Minibinder mutations against an ESX-1 secretion-associated protein

Target, from an Actinomycetes bacterium (possibly one domain of the protein): MPITSRPGDDLRGRAHQLRRTAGAIDDSGADGLYRRAGVDTWMGPTAARCLDELTTARRQLHEAAEALRRTARQLDQRADQADALTRLTTARGLPT

Starting binder, 76 residues: SKKEEKELKKLRKKHSKRLEKLNEVVGGDDAEKLKKTYKNLKSAFYKLFRFDVEVPAGDVIKFLKEIDEELKKIVQ

Predicted complex (target, then binder):
Amino acid sequence: MPITSRPGDDLRGRAHQLRRTAGAIDDSGADGLYRRAGVDTWMGPTAARCLDELTTARRQLHEAAEALRRTARQLDQRADQADALTRLTTARGLPT
Amino acid sequence: SKKEEKELKKLRKKHSKRLEKLNEVVGGDDAEKLKKTYKNLKSAFYKLFRFDVEVPAGDVIKFLKEIDEELKKIVQ
């Protein structure tokens, strides 16, 4: 197996992408929209439902970002395991 | 207004396009959860636009544009 291209690199690339996406969700999330919504100015049952949906979306988006970070950690673990196995089998000439 | 109706139609198309891209960026379950969250949020703002006696339509359009920009960042 090539030393310059580790077997876990594709998994690490995916983990990096998921963390970037999680950051974009946290940076953009409904929290910013909620703060800009006119809570004291937006009156009425339709506006109240919209603000409720913002609150729900804020929670759901935070949960999604954390789920993506958990998946990224799992991908990093799998990447490290693949690299470690390759180093062991290459160094000792063991059958794979 | 007619201008705002036209802008709403453009934003609905943009939002749908960006939500479709979520399948390419994240895994299927996570993509579906994000799509559902944004679809529910968008639906609430579309209703607010249609019954604009509570909030000016221009202000609702402004928030829908912000949703588009946030979706753009997420799917980049």

The site is a largely helical surface of the target, interrupted by a loop carrying W42 and G44. The binder's helix 2 lies along the target stretch from T46 to L68, and the loop after it meets the target's W42 to A47. Helix 3 runs past the target's A24 to A37, while the end of helix 1 reaches the target's T21.

All structures and binding outcomes here come from prediction, and none has been measured. Each mutant is built on and compared with the reference, the best design up to that point. Mutations are always in the binder, and target residues are marked as such.

The first mutant combines H15->F, F63->L, E70->A and I74->A, and is predicted to bind much worse. It cannot be placed reliably on the target. In the reference, F63 lies against the target's L33, R36, A37 and W42, E70 hydrogen-bonds to target S28, and I74 covers target A24 and I25, while H15 makes no lasting contact. Trimming so much of helix 3 plausibly weakens its hold, but no single mutation can be blamed.

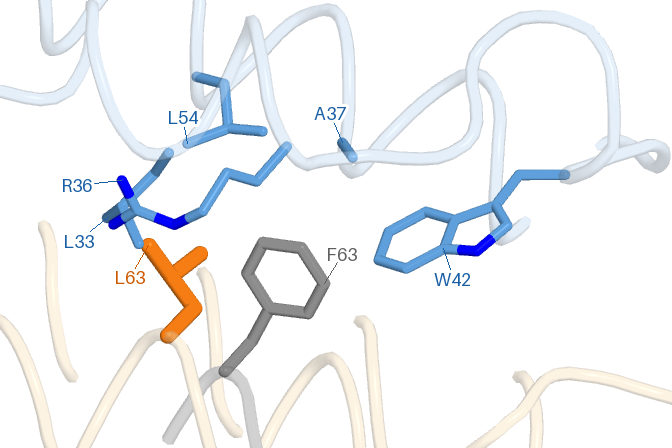
F63->L overlaid on the earlier pose by target L33, R36, A37 and W42, with the old side chain gray, the new one orange and target residues blue. In every panel, a dashed line is a polar contact in that particular model; only those that persist from model to model count as bonds in the text.

T37->I, in helix 2, is predicted to bind better. Threonine sits against the target's A57, Q60 and L61 and hydrogen-bonds to that glutamine. Isoleucine keeps the same neighbors without the bond. Beside an alanine and a leucine, extra nonpolar surface appears to be worth more than a hydroxyl. This mutant becomes the reference.

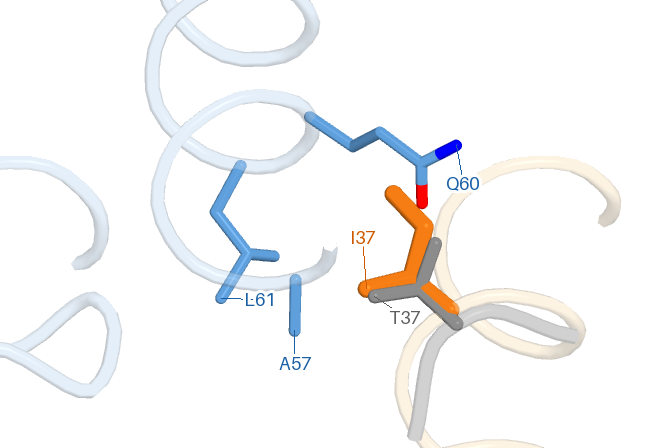
T37->I with target A57, Q60 and L61.

With D30->Q, early in helix 2, predicted binding is about the same. Aspartate rests against target L68. The longer glutamine keeps that contact and adds hydrogen bonds to target T71 and the backbone of target A67. These bring no clear gain, perhaps because water serves such groups equally well, and the mutation is not kept.

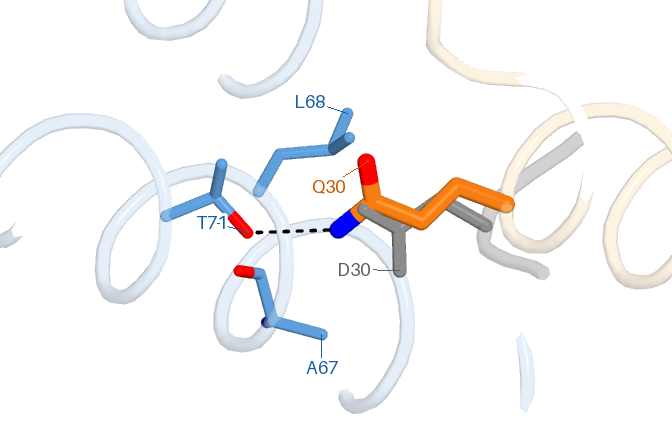
D30->Q with target A67, L68 and T71.

V26->I, L34->A, K47->R and E54->Q together are predicted to bind far worse. No dependable complex emerges. In the reference, V26 meets the target's R14, L18, T21 and L68, L34 covers target I25, and K47 only grazes target T46. E54 hydrogen-bonds to the target's T46 side chain and the backbone of T46 and A47. That is the start of a helix, where a negative charge is generally welcome. Losing the charge or the leucine's bulk could each matter.

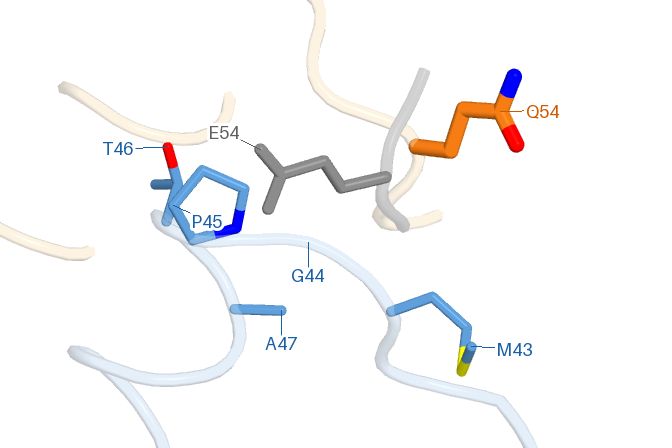
E54->Q overlaid on the earlier pose by target G44, P45, T46 and A47.

The mutant with V25->Y, L48->A, E54->A and E66->D is also predicted to bind much worse, and its position on the target is uncertain. Alanine removes most of the side chain that L48 sets against the target's W42, T46, A47 and C50, and cannot make the hydrogen bonds of E54. E66, which forms a salt bridge with target R36, is shortened, and V25 beside target T21 becomes far bulkier. Their effects cannot be separated.

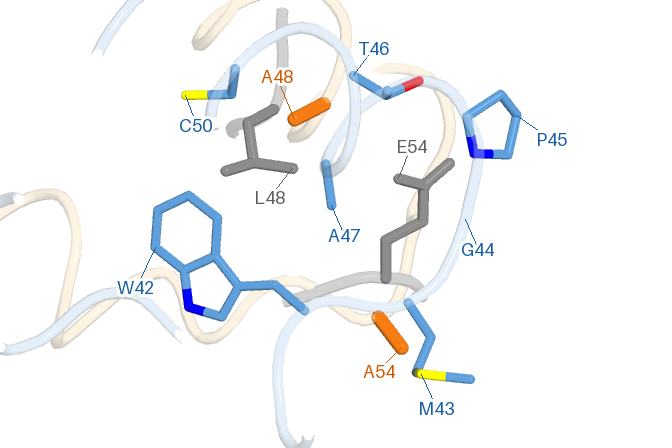
E54->A and L48->A overlaid on the earlier pose by target W42, T46, A47 and C50.

Combining D30->N, E54->N, F63->L and E70->D leaves predicted binding roughly unchanged. N30 still meets target L68, but N54 gives up the glutamate's hydrogen bonds and only brushes target M43, while the binder's D52 picks up target T46. L63 lies against the target's R36, A37 and W42 but loses L33, and D70 sits by target S28 and G29. The E54 bonds thus seem dispensable in at least this setting. The reference stays.

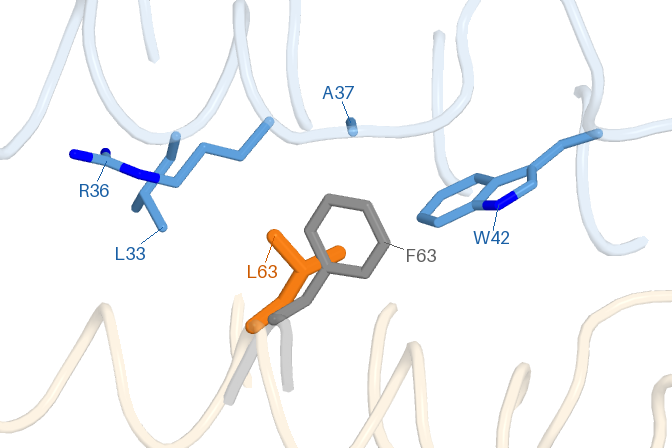
F63->L with target L33, R36, A37 and W42.

F63->L alone is predicted to bind far worse. The reference phenylalanine spans the target's L33, R36 and W42, and with leucine the binder finds no convincing placement. The smaller side chain may fill this patch poorly. Yet the previous mutant tolerates it, so the cost seems to depend on the other mutations present, in a way the contacts do not explain.

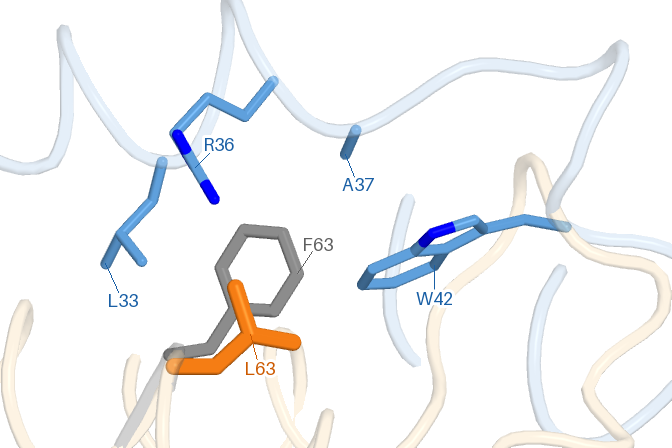
F63->L overlaid on the earlier pose by target L33, R36, A37 and W42.

D30->Q, F51->K, D59->L and E70->D together are predicted to bind better. Q30 again hydrogen-bonds to target T71. K51, in the loop after helix 2, rests on target T46, which phenylalanine only skimmed, and L59 lightly meets target A37 and T41 where aspartate had no lasting contact. D70 stays against target S28 and extends the glutamate's backbone hydrogen bonding from target A30 to G29 as well. A short carboxylate suits exposed backbone amides, but the gain belongs to the set, and D30->Q alone made little difference. All four pass into the new reference.

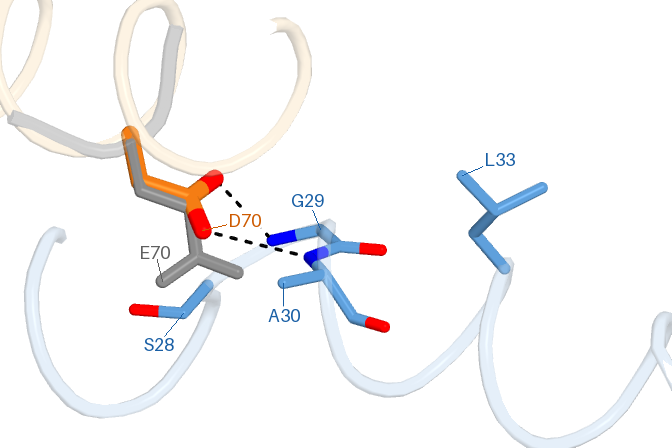
E70->D with target S28, G29, A30 and L33.

V26->W, I37->Y, K47->H and D70->H make a mutant predicted to bind much worse, with no reliable bound arrangement. Large rings replace V26 against target L68 and I37 against the target's A57, Q60 and L61, and may crowd these spots. Histidine also removes the carboxylate that bonds to the backbone of target G29 and A30. K47 had little contact to lose.

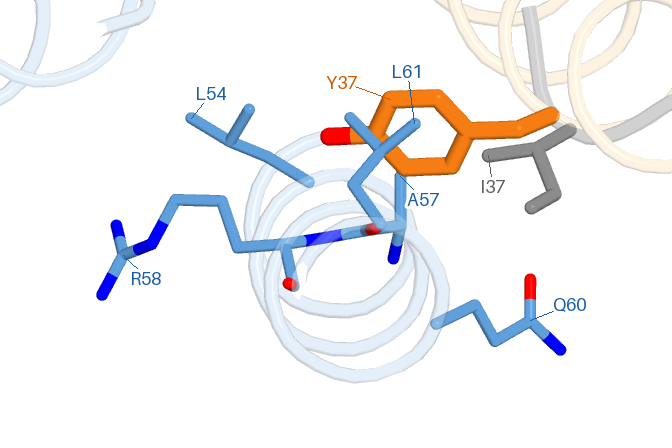
I37->Y overlaid on the earlier pose by target A57, Q60 and L61.

D70->Y is predicted to bind worse. Tyrosine leans on target G29 but loses the aspartate's backbone hydrogen bonds and its contact with target S28. Elsewhere, the binder's E54 loses its bond to the target's T46 side chain, while the binder's E66 regains a salt bridge with target R36. A ring seems a poor replacement for a small hydrogen-bond acceptor at this turn.

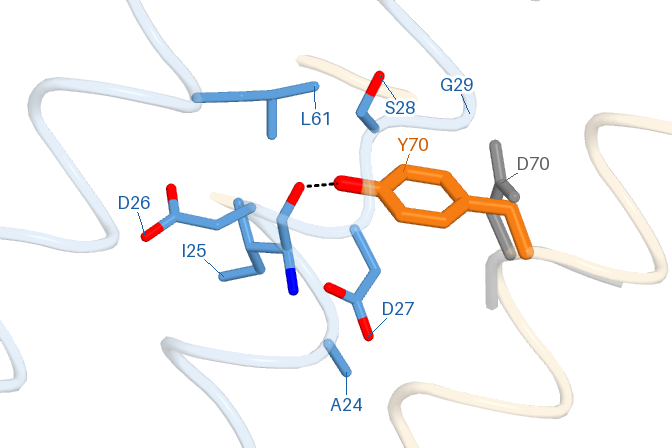
D70->Y with target I25, D27, S28 and G29.

For F63->M, the prediction is essentially level with the reference. Phenylalanine here touches the target's L33, Y34 and W42, and methionine touches its L33, R36, A37 and W42. A long, flexible nonpolar chain can apparently stand in for the ring, perhaps adapting to the patch better than branched leucine does. The reference keeps F63.

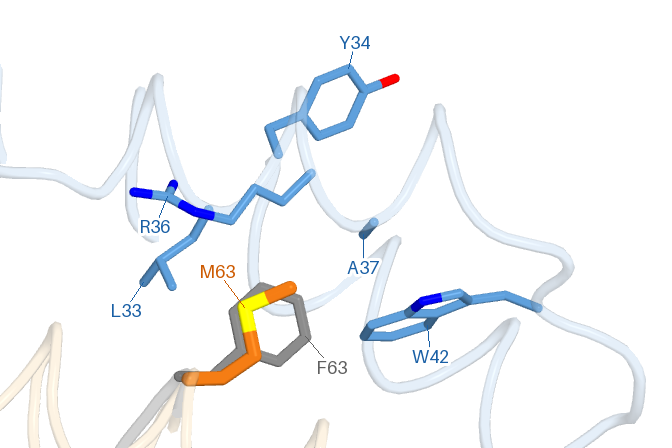
F63->M with target L33, Y34, R36, A37 and W42.

The set L41->E, I67->E, K73->Q and I74->A is predicted to bind far worse. The binder shifts on the target. L41 had covered target L54 and A57, whereas glutamate keeps only the alanine, and the binder's nearby A44 and F45 come away from target C50. A74 no longer covers target A24 and I25, although its backbone bonds to target T21. Positions 67 and 73 have little contact before or after. A charge on the nonpolar face of helix 2 is a plausible cause, though it is not tested alone.

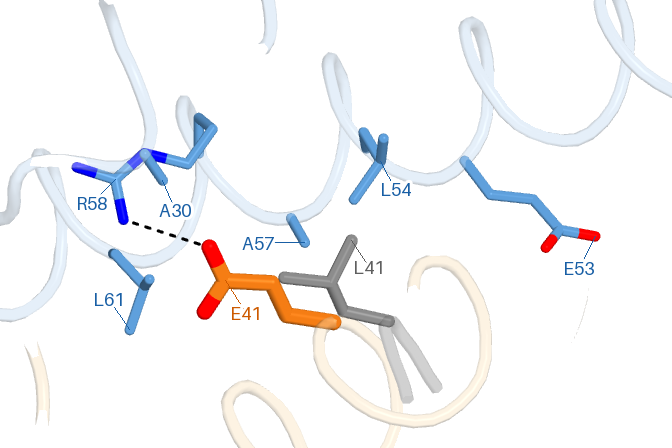
L41->E with target E53, L54, A57 and L61.

With L41->K, K62->L, I67->P and I74->L, the binder is predicted to bind much worse and has no well-defined position. Lysine puts the opposite charge where L41 faces target L54 and A57, and proline is likely to disrupt helix 3. K62 had only glanced off target L33, and leucine reshapes the side chain facing target A24 and I25. The damage could come from several of these.

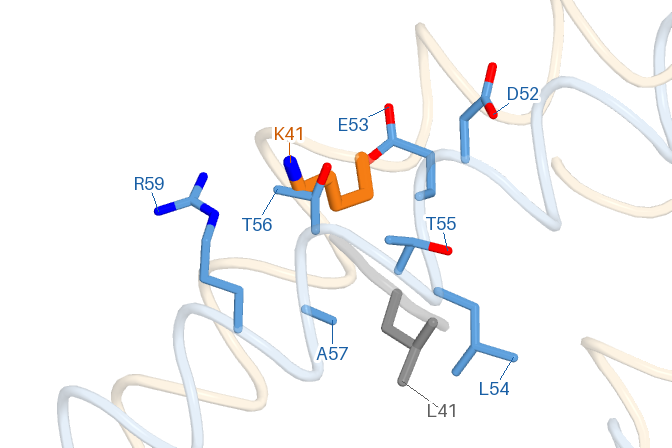
L41->K overlaid on the earlier pose by target E53, L54 and A57.

The single mutation L34->D is predicted to bind far worse. The modelling yields no trustworthy complex. Leucine at this point in helix 2 shields target I25, so aspartate would put a charge against a hydrocarbon side chain. It is also a poorer helix former. Both considerations suggest that the position needs a nonpolar residue.

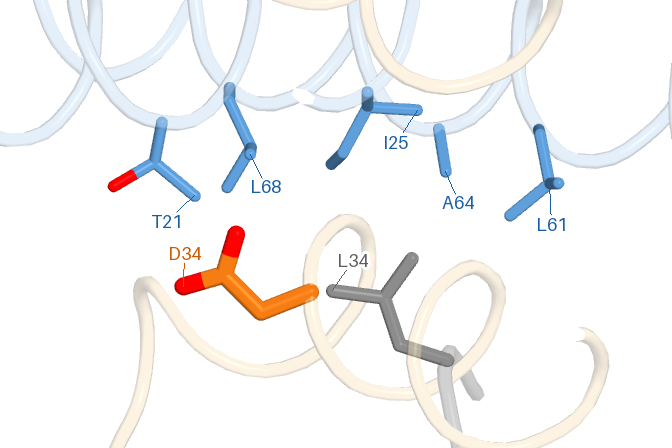
L34->D overlaid on the earlier pose by target I25, L61, A64 and L68.

L48->Y, late in helix 2, is predicted to bind much worse. Leucine fits against the target's T46, A47 and C50. Tyrosine loses the alanine, reaches toward target R49 and hydrogen-bonds to target E53. Meanwhile the binder's A44, K51 and V55 lose contact with target C50, T46 and T41 respectively. The ring probably disturbs the close fit around it, at a cost the new bond does not repay.

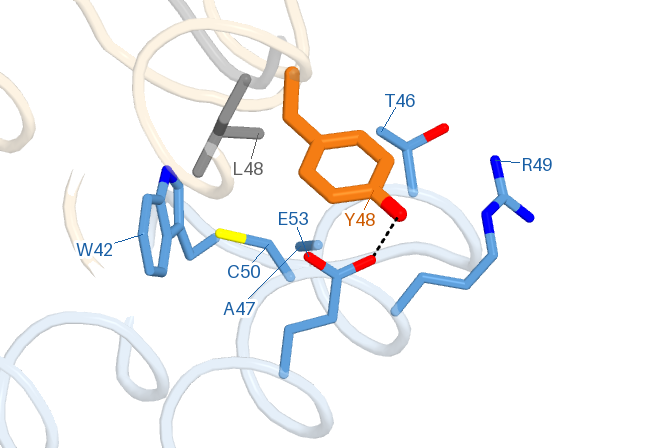
L48->Y with target T46, A47, R49, C50 and E53.

I37->T, F63->I, D70->A and I74->A give a mutant predicted to bind far worse. T37 restores the hydrogen bond to target Q60 but undoes an earlier gain. I63 keeps target L33 and W42 while losing Y34. A70 cannot bond to the backbone of target G29 and A30, and A74 leaves target A24 and I25. Each side chain is smaller than before, so the losses may add up.

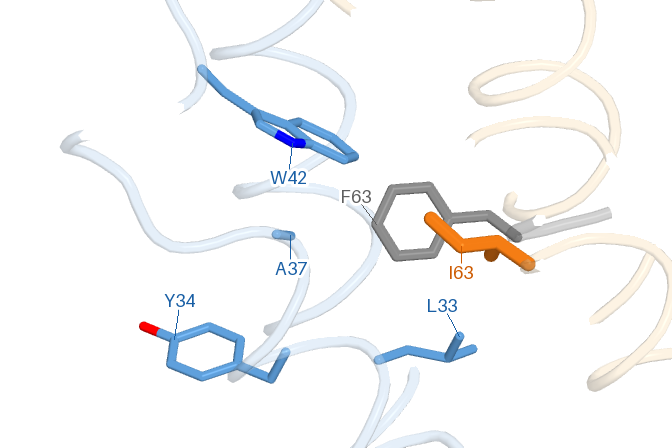
F63->I with target L33, Y34, A37 and W42.

The combination V26->L, A31->E, I37->T and F63->L is predicted to bind much worse, and no credible placement is found. V26 had rested against target L68, while A31 had no lasting contact. The result agrees with the earlier single mutants, which favored isoleucine over threonine at 37 and phenylalanine over leucine at 63, although neither is isolated here.

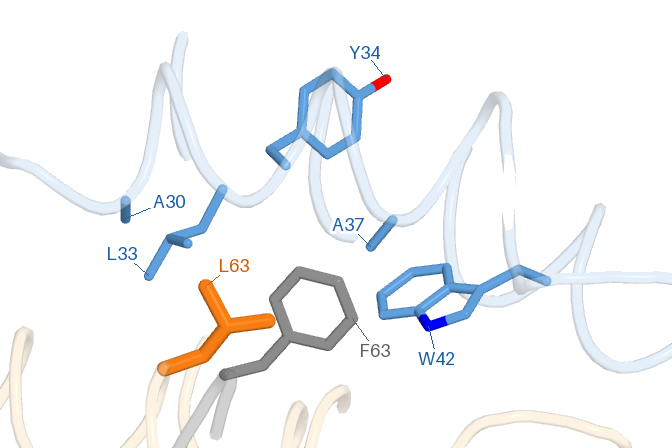
F63->L overlaid on the earlier pose by target L33, Y34, A37 and W42.

D70->F is predicted to bind far worse. Its bound position is unresolved. Phenylalanine has no polar group to replace the aspartate's hydrogen bonds to the backbone of target G29 and A30. Together with the tyrosine mutant, this suggests that the turn disfavors a bulky aromatic side chain.

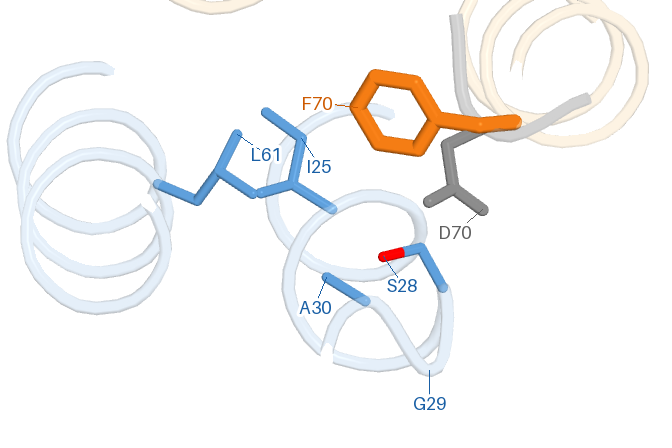
D70->F overlaid on the earlier pose by target S28, G29 and A30.

The best design overall carries T37->I plus D30->Q, F51->K, D59->L and E70->D. It is predicted to bind far better than the starting binder, with a confidently modelled interface.

Final binder: SKKEEKELKKLRKKHSKRLEKLNEVVGGDQAEKLKKIYKNLKSAFYKLFRKDVEVPAGLVIKFLKEIDEDLKKIVQ

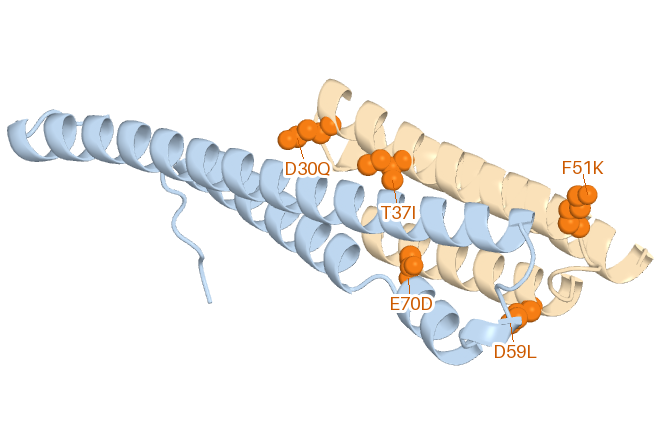
The final complex, with the target pale blue, the binder pale orange and side chains that differ from the start shown as orange spheres.

The predictions favor a binder whose helix 2 presents a row of medium-sized nonpolar side chains: L34 against target I25, I37 against target A57, Q60 and L61, L41 against target L54 and A57, and L48 against target T46, A47 and C50. Single mutants support the choices at 34, 37 and 48, while the case for L41 rests on combinations. On helix 3, they favor phenylalanine or methionine at 63, against target L33 and W42, and a small acceptor such as aspartate at 70, facing the backbone of target G29 and A30. I74 against target A24 and I25, and E54 at the start of the target's T46 helix, are reasonable to keep, though neither is tested alone and E54 is lost without net cost in one combination.

The predictions disfavor charges in the nonpolar row, tyrosine at 48, aromatic rings at 70 and, in most settings, shorter branched side chains at 63. An extra side-chain hydrogen bond, as seen at 30, 37 and 48, does not by itself improve predicted binding.